The target is RelE from Candidatus Yonathbacteria, the toxin of a toxin–antitoxin addiction module; the sequence used may be a single domain of it.

Target sequence: MYELAFAKSFRTSIKRLSQSKDSRIISARLEVVVESIRQRKTIDRKYKDHALRGEYLGYRECHIKPDVLLLYEVDEQMLLVTLVNIGSHSELFGS

The binder, a nanobody, starts as: QVQLQESGGGLVQPGGSLRLSCAASGFTESILYYRWYRQAPGEEREFVAFIDVDDGSTNYADSVKGRFTISRDNGKNTLYLQMNSLKPEDTAVYFCVAKGILFGNSWGQGTQVTVSS

Computed backbone of the complex, before any changes:
Amino acid sequence: MYELAFAKSFRTSIKRLSQSKDSRIISARLEVVVESIRQRKTIDRKYKDHALRGEYLGYRECHIKPDVLLLYEVDEQMLLVTLVNIGSHSELFGS
Amino acid sequence: QVQLQESGGGLVQPGGSLRLSCAASGFTESILYYRWYRQAPGEEREFVAFIDVDDGSTNYADSVKGRFTISRDNGKNTLYLQMNSLKPEDTAVYFCVAKGILFGNSWGQGTQVTVSS
């Protein structure tokens, strides 16, 4: 299993999302996705998990909901998953 | 998962003081904020105090404002509730609660505070 770390940007974003009306759905789906990542299991196809390219090479993203993306990275040497950020495409990458 | 254990409750006279402690263990990096709740026999659970882990901001129920203070230690694994000017109506079981990133609330087992002459 991987260890988990949380970037400061992720902590800030998740606090904002916890105040939203969709917080229960986001929390439930995030728990499922993160547990799959931790256990090195296949993430359910509906979350559209994939590697990023270009300036975000080394990062992965998955879709918790249509406009709520999880940005994360995996360090295979340290066996560490870092949850980098969560939010809309524009919040994560700029519009 | 996060585990919470309260301590420091007891019997105290009106006007007295107590300091409750809550030791947090396990995946404490996942905690966003802490709260204290209390519950008197036959009553619903009542919010007492709140502290944000990142910015340290606090909030209190009107019934305890000015008398109770929530804080955390330098290691940030122990939560405190300083209770001053205690009244009989403060008699309750006090619970510490942690809200986590990936898991719902984690509750301690509670500690009894009894204020009576």
């Amino acid at each position: 299993m991987y260890e988990l770390a949380f970037a400061k940007s992720f902590r800030t974003s998740i606090k904002r999302l916890s105040q939203s009306k969709d917080s229960r759905i986001i929390s439930a789906r995030l728990e499922v996705v993160v547990e799959s990542i931790r256990q090195r299991k296949t993430i359910d196809r509906k979350y559209k998990d994939h590697a990023l390219r270009g300036e975000y090479l080394g990062y992965r993203e998955c879709h918790i909901k249509p406009d709520v993306l999880l940005l994360y990275e995996v360090d295979e040497q340290m066996l560490l998953v870092t949850l980098v950020n969560i939010g809309s495409h524009s919040e994560l990458f700029g519009s | 998962q996060v585990q919470l254990q309260e301590s420091g409750g007891g019997l105290v006279q009106p006007g007295g003081s107590l300091r409750l402690s809550c030791a947090a263990s396990g995946f404490t990096e996942s905690i966003l904020y802490y709260r204290w709740y209390r519950q008197a026999p036959g009553e619903e659970r009542e919010f007492v105090a709140f502290i944000d882990v990142d910015d340290g901001s606090t909030n209190y129920a009107d019934s305890v404002k000015g008398r109770f203070t929530i804080s955390r230690d330098n290691g940030k694994n122990t939560l405190y509730l300083q209770m001053n000017s205690l009244k009989p109506e403060d008699t309750a079981v006090y619970f510490c609660v942690a809200k986590g990133i990936l898991f719902g609330n984690s509750w301690g087992q509670g500690t009894q505070v009894t204020v009576s002459s």

The site combines strand residues L4 and F6 with a helical surface running from F10 to E31, where hydrophobic side chains lie beside the basic R11 and K15. Both chains are numbered sequentially, without an antibody numbering scheme. All structures and changes in binding described here are computational predictions, and none has been checked by experiment. Each design is made from, and compared with, the best one so far, called the baseline.

## Design 1

F27L+D52E+L102I underperforms the starting design in silico. In the baseline, F27 of CDR1 rests against target L4 and F6, D52 of CDR2 forms a salt bridge with target K15, and L102 of CDR3 touches target L30 and V34. The replacements preserve hydrophobicity or charge, yet the variant cannot be placed reliably, suggesting that shape matters at one or more of these positions.

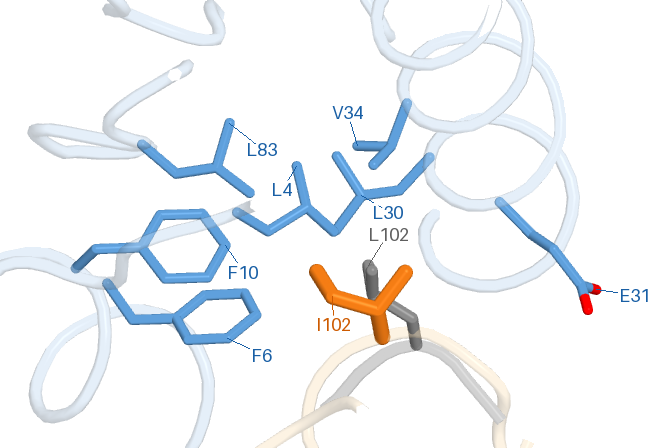
L102I near target L30, E31 and V34, with the old side chain gray, the new one orange and target residues blue. The close-ups each come from a single predicted structure, whose polar contacts are dashed; the discussion ignores those that don't recur across predictions.

## Design 2

With L32Y+D54W+L102V, predicted binding is weaker. Binder L32 ordinarily lies against target I14 and K15, while D54 pairs with both R11 and K15. Tryptophan removes that negative charge, tyrosine demands more room, and valine has less reach toward target L30. Any of these could contribute, and the new arrangement is too uncertain to separate them.

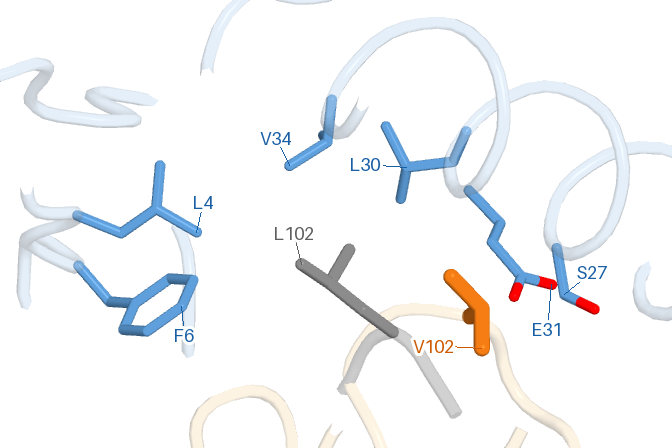
L102V beside target L30, E31 and V34.

## Design 3

F27N+E29D+D54S is predicted to diminish binding. Asparagine puts a small polar group where the binder's ring covered target L4 and F6, and serine cannot form the salt bridges of D54. Binder E29 hydrogen-bonds to target R11 through the backbone, which aspartate could in principle also do, but no dependable binding geometry emerges.

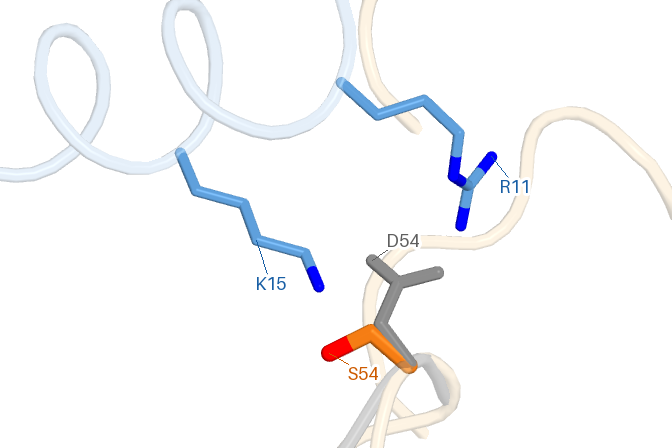
D54S with target R11 and K15, the variant laid onto the earlier design's pose.

## Design 4

Y33W+Y34M is predicted to bind more tightly. Neither CDR1 tyrosine has a lasting target contact, whereas W33 lies against target K15. A broad indole ring suits the hydrocarbon stem of lysine and plausibly explains the gain, although M34, which makes no persistent contact, could help indirectly. Both replacements enter the baseline.

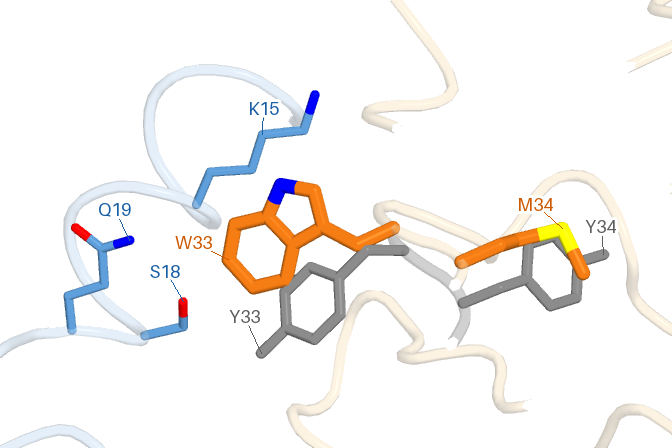
Y33W and Y34M with target K15, S18 and Q19.

## Design 5

Predicted binding is far weaker for L32K+D52F+V53Q. Lysine replaces the binder leucine lying on target I14 and K15, just as phenylalanine removes the acid paired with K15. Together they would make the surface less welcoming to a basic patch. Binder V53 only grazes R11, and with the variant's placement unresolved, the role of glutamine is unknown.

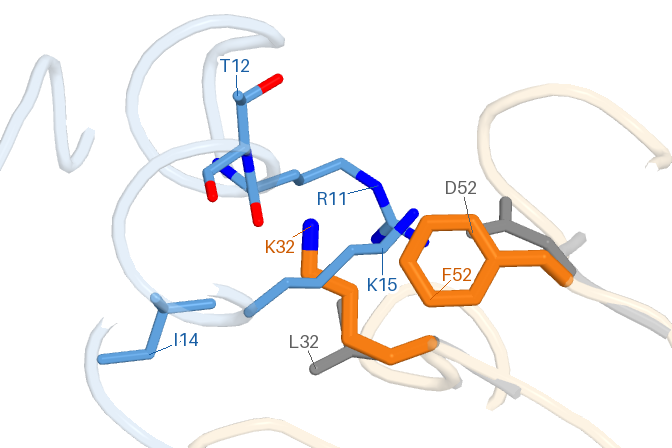
L32K and D52F near target R11, I14 and K15, the variant overlaid on the earlier design's pose.

## Design 6

S57T+N105D outperforms the baseline in silico. Neither position 57 in CDR2 nor position 105 in CDR3 touches the target consistently, before or after, so contacts do not explain the gain. Both replacements are kept. In this baseline, binder E29 also lies on target F6, W33 reaches S18 as well as K15, and L102 rests on L30 without a steady hold on V34.

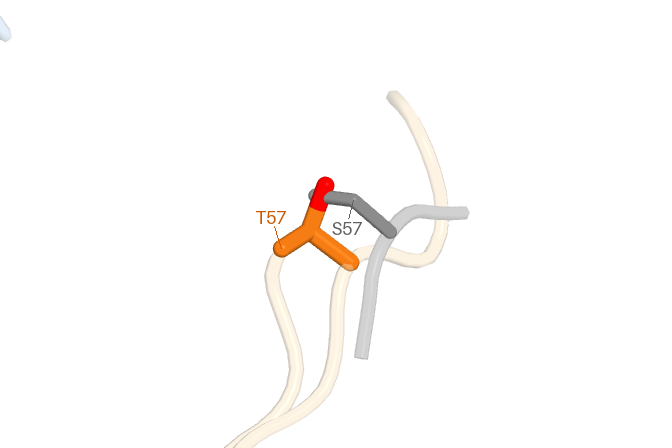
S57T, with no target residue close enough to be drawn.

## Design 7

E29V+L102H is predicted to bind more weakly. Binder V29 retains both the contact with target F6 and the backbone hydrogen bond to R11. H102 gives up the leucine's contact with target L30 for a backbone hydrogen bond to S27, and neighbouring I101 loses target I14. Reduced hydrophobic coverage by CDR3 is a plausible cause, though valine's effect is not isolated.

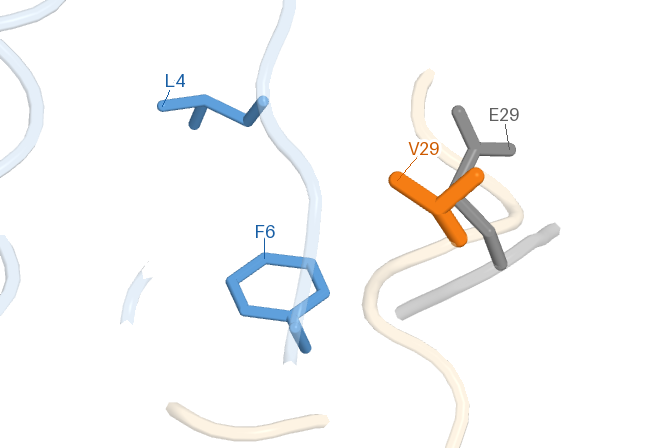
E29V next to target L4 and F6.

## Design 8

E29L+D52S underperforms by a wide margin in silico. Two binder acids disappear: one lying against target F6, the other paired with K15. Leucine is chemically reasonable beside an aromatic ring, so the forfeited salt bridge is the more obvious suspect, but there is no trustworthy model of the complex to confirm this.

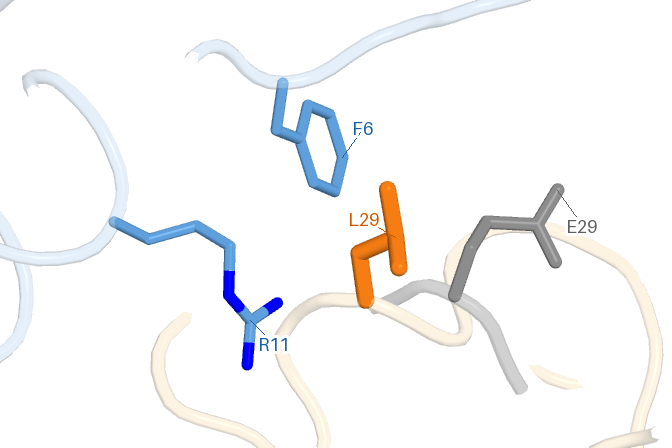
E29L with target F6 and R11.

## Design 9

W33R+I101G+L102D is predicted to diminish binding sharply. Arginine brings positive charge to where the binder's tryptophan covers target K15. In CDR3, glycine removes the side chain resting on target F6, F10 and I14, and aspartate offers a charge to the nonpolar L30. All three look mismatched, and the nanobody finds no well-defined position.

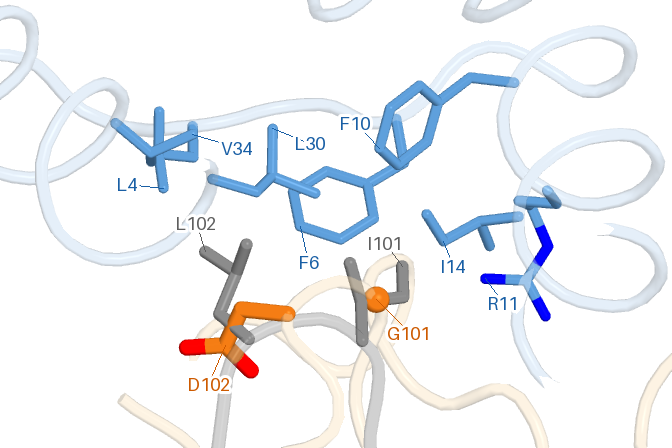
I101G and L102D facing target F6, F10, I14 and L30.

## Design 10

For E29D+I101L, predicted binding is weaker. Binder L101 still meets target F6, F10 and I14. The shorter D29 keeps the backbone hydrogen bond to R11 but no longer lies on F6. That loss may matter, as may a subtler difference in fit between leucine and the β-branched isoleucine.

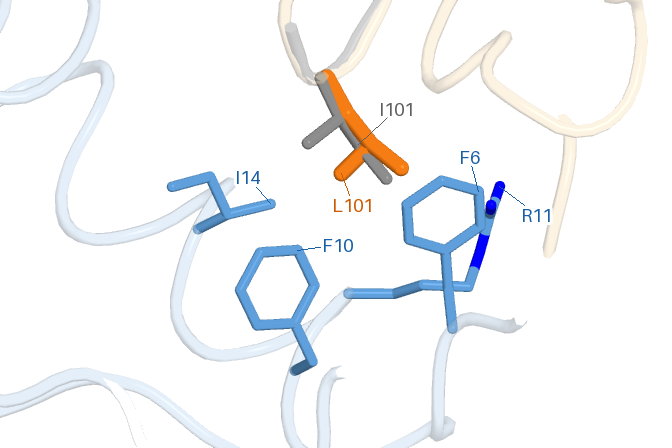
I101L among target F6, F10, R11 and I14.

## Design 11

E29S+W33E underperforms in silico. Binder S29 holds the backbone bond to target R11 and loses F6, which neighbouring S30 picks up. E33 loses the tryptophan's contacts with target K15 and S18 and forms no steady salt bridge in exchange. This suggests that position 33 is better placed to cover the lysine's stem than to pair with its charge.

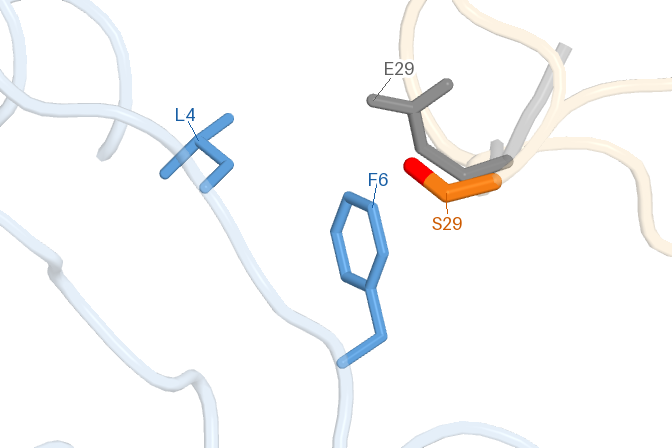
E29S close to target L4 and F6.

## Design 12

I31M+D54G+L102F is predicted to bind much more weakly. Binder I31 contributes a backbone hydrogen bond to target R11, which methionine need not disturb. Glycine, however, eliminates the salt bridges from position 54 to R11 and K15, and phenylalanine may be too bulky beside target L30. These remain inferences, since the variant's orientation is uncertain.

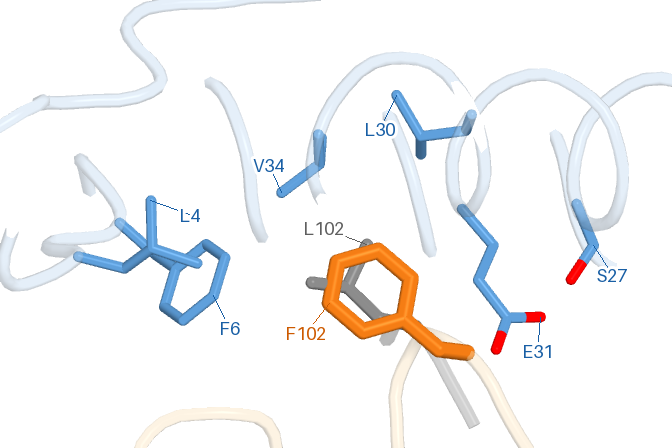
L102F near target S27, L30, E31 and V34.

## Design 13

E29Y+L32I+I101L greatly underperforms the baseline in silico. It introduces a large ring beside target F6 and alters the branching of both binder side chains that touch I14. No credible complex results. Because L101 keeps its contacts in design 10, the additional disruption may come from Y29, I32 or the combination.

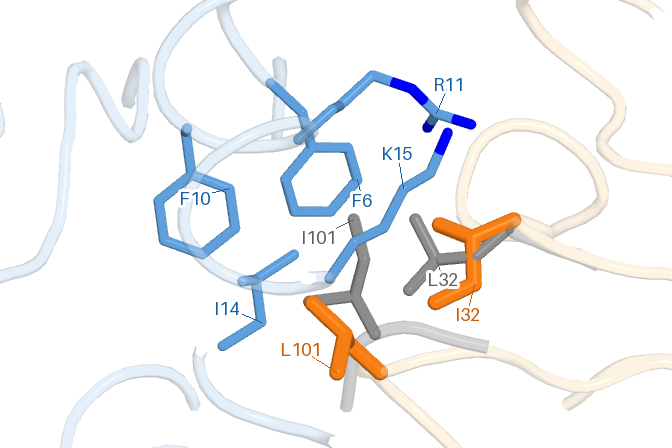
I101L and L32I near target F6, F10, I14 and K15, the variant superimposed on the earlier design's pose.

## Design 14

T28I+E29S+G104S is predicted to boost binding. Binder S29 maintains both the contact with target F6 and the backbone bond to R11. I28 and S104, like their predecessors, make no lasting target contact, and I101 loses I14, so the contacts leave the gain unexplained. The success of a design containing E29S does point toward W33E as the likelier liability in design 11. All three replacements are carried forward.

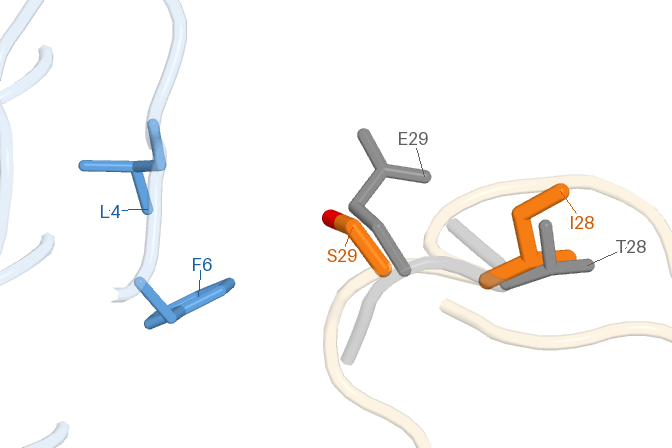
E29S and T28I beside target L4 and F6.

## Design 15

Predicted binding is much weaker with S30F+D52V+D54N. Binder S30 only brushes target F6 and R11, and a phenyl ring may not fit there. Both CDR2 charges are also removed: asparagine resembles aspartate in shape but cannot replace its salt bridges to R11 and K15. The model no longer settles on a binding mode.

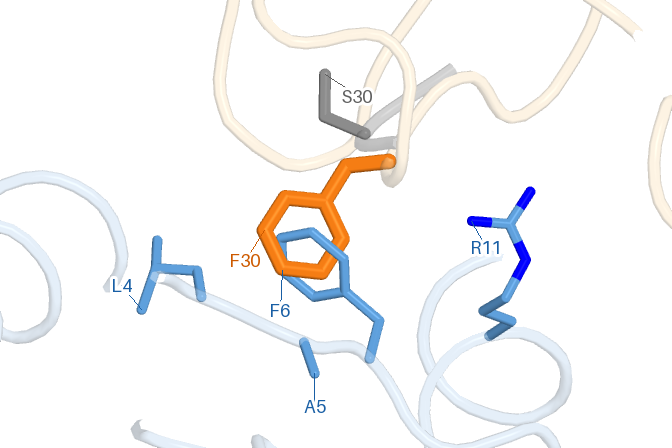
S30F near target L4, F6 and R11, the variant laid onto the earlier design's pose.

## Design 16

F27N+I101N+L102I is predicted to diminish binding severely. Polar amides replace the binder side chains covering target L4, F6 and F10, probably leaving this hydrophobic patch poorly matched. Isoleucine also reshapes position 102, which in this baseline touches target L30 and E31 and makes a backbone hydrogen bond to S27. The variant's contacts cannot be assigned reliably.

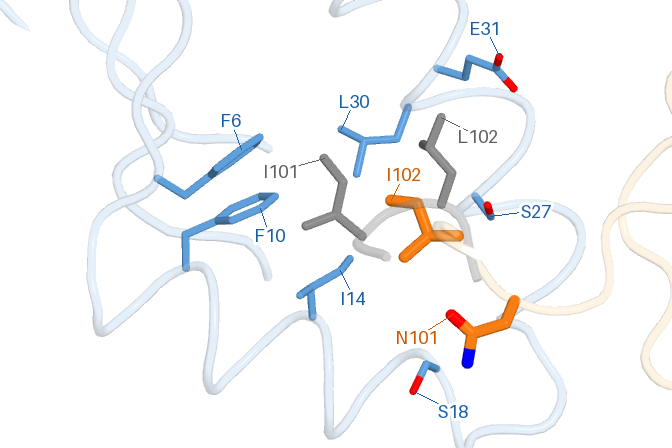
L102I and I101N with target F6, F10, S27, L30 and E31.

## The resulting nanobody

Design 14 is the best overall, carrying T28I+E29S+Y33W+Y34M+S57T+G104S+N105D. Its predicted binding is far stronger than that of the start, although the modelled interface is only moderately certain.

Final sequence: QVQLQESGGGLVQPGGSLRLSCAASGFISSILWMRWYRQAPGEEREFVAFIDVDDGTTNYADSVKGRFTISRDNGKNTLYLQMNSLKPEDTAVYFCVAKGILFSDSWGQGTQVTVSS

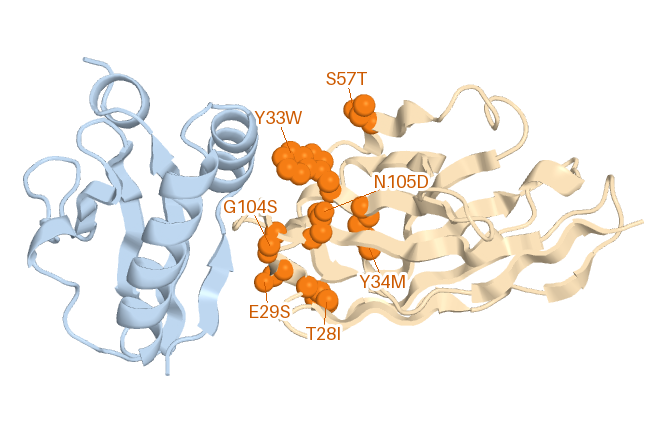
The whole final complex, with the target pale blue, the binder pale orange and side chains that differ from the start as orange spheres.

The predictions favor a binder that covers the target's hydrophobic surface while meeting its basic patch with acids. Binder F27 supplies an aromatic ring for target L4 and F6, I101 an aliphatic side chain for F6 and F10, and L102 another for L30. F103, never varied, spans target I14, S18, S23 and S27. Around target R11 and K15, the favored arrangement has aspartates at binder positions 52 and 54, leucine at 32 and tryptophan at 33. Positions 29 and 31 hydrogen-bond to R11 through the backbone, and a small serine suffices at 29.

The predictions argue against removing the CDR2 acids, placing charges at 32 or 33, or making 27, 101 or 102 polar. Even conservative replacements of the main hydrophobic contacts appear only in designs that underperform in silico. Because every design combines replacements, these preferences are inferred from recurring patterns and are not established for any single residue.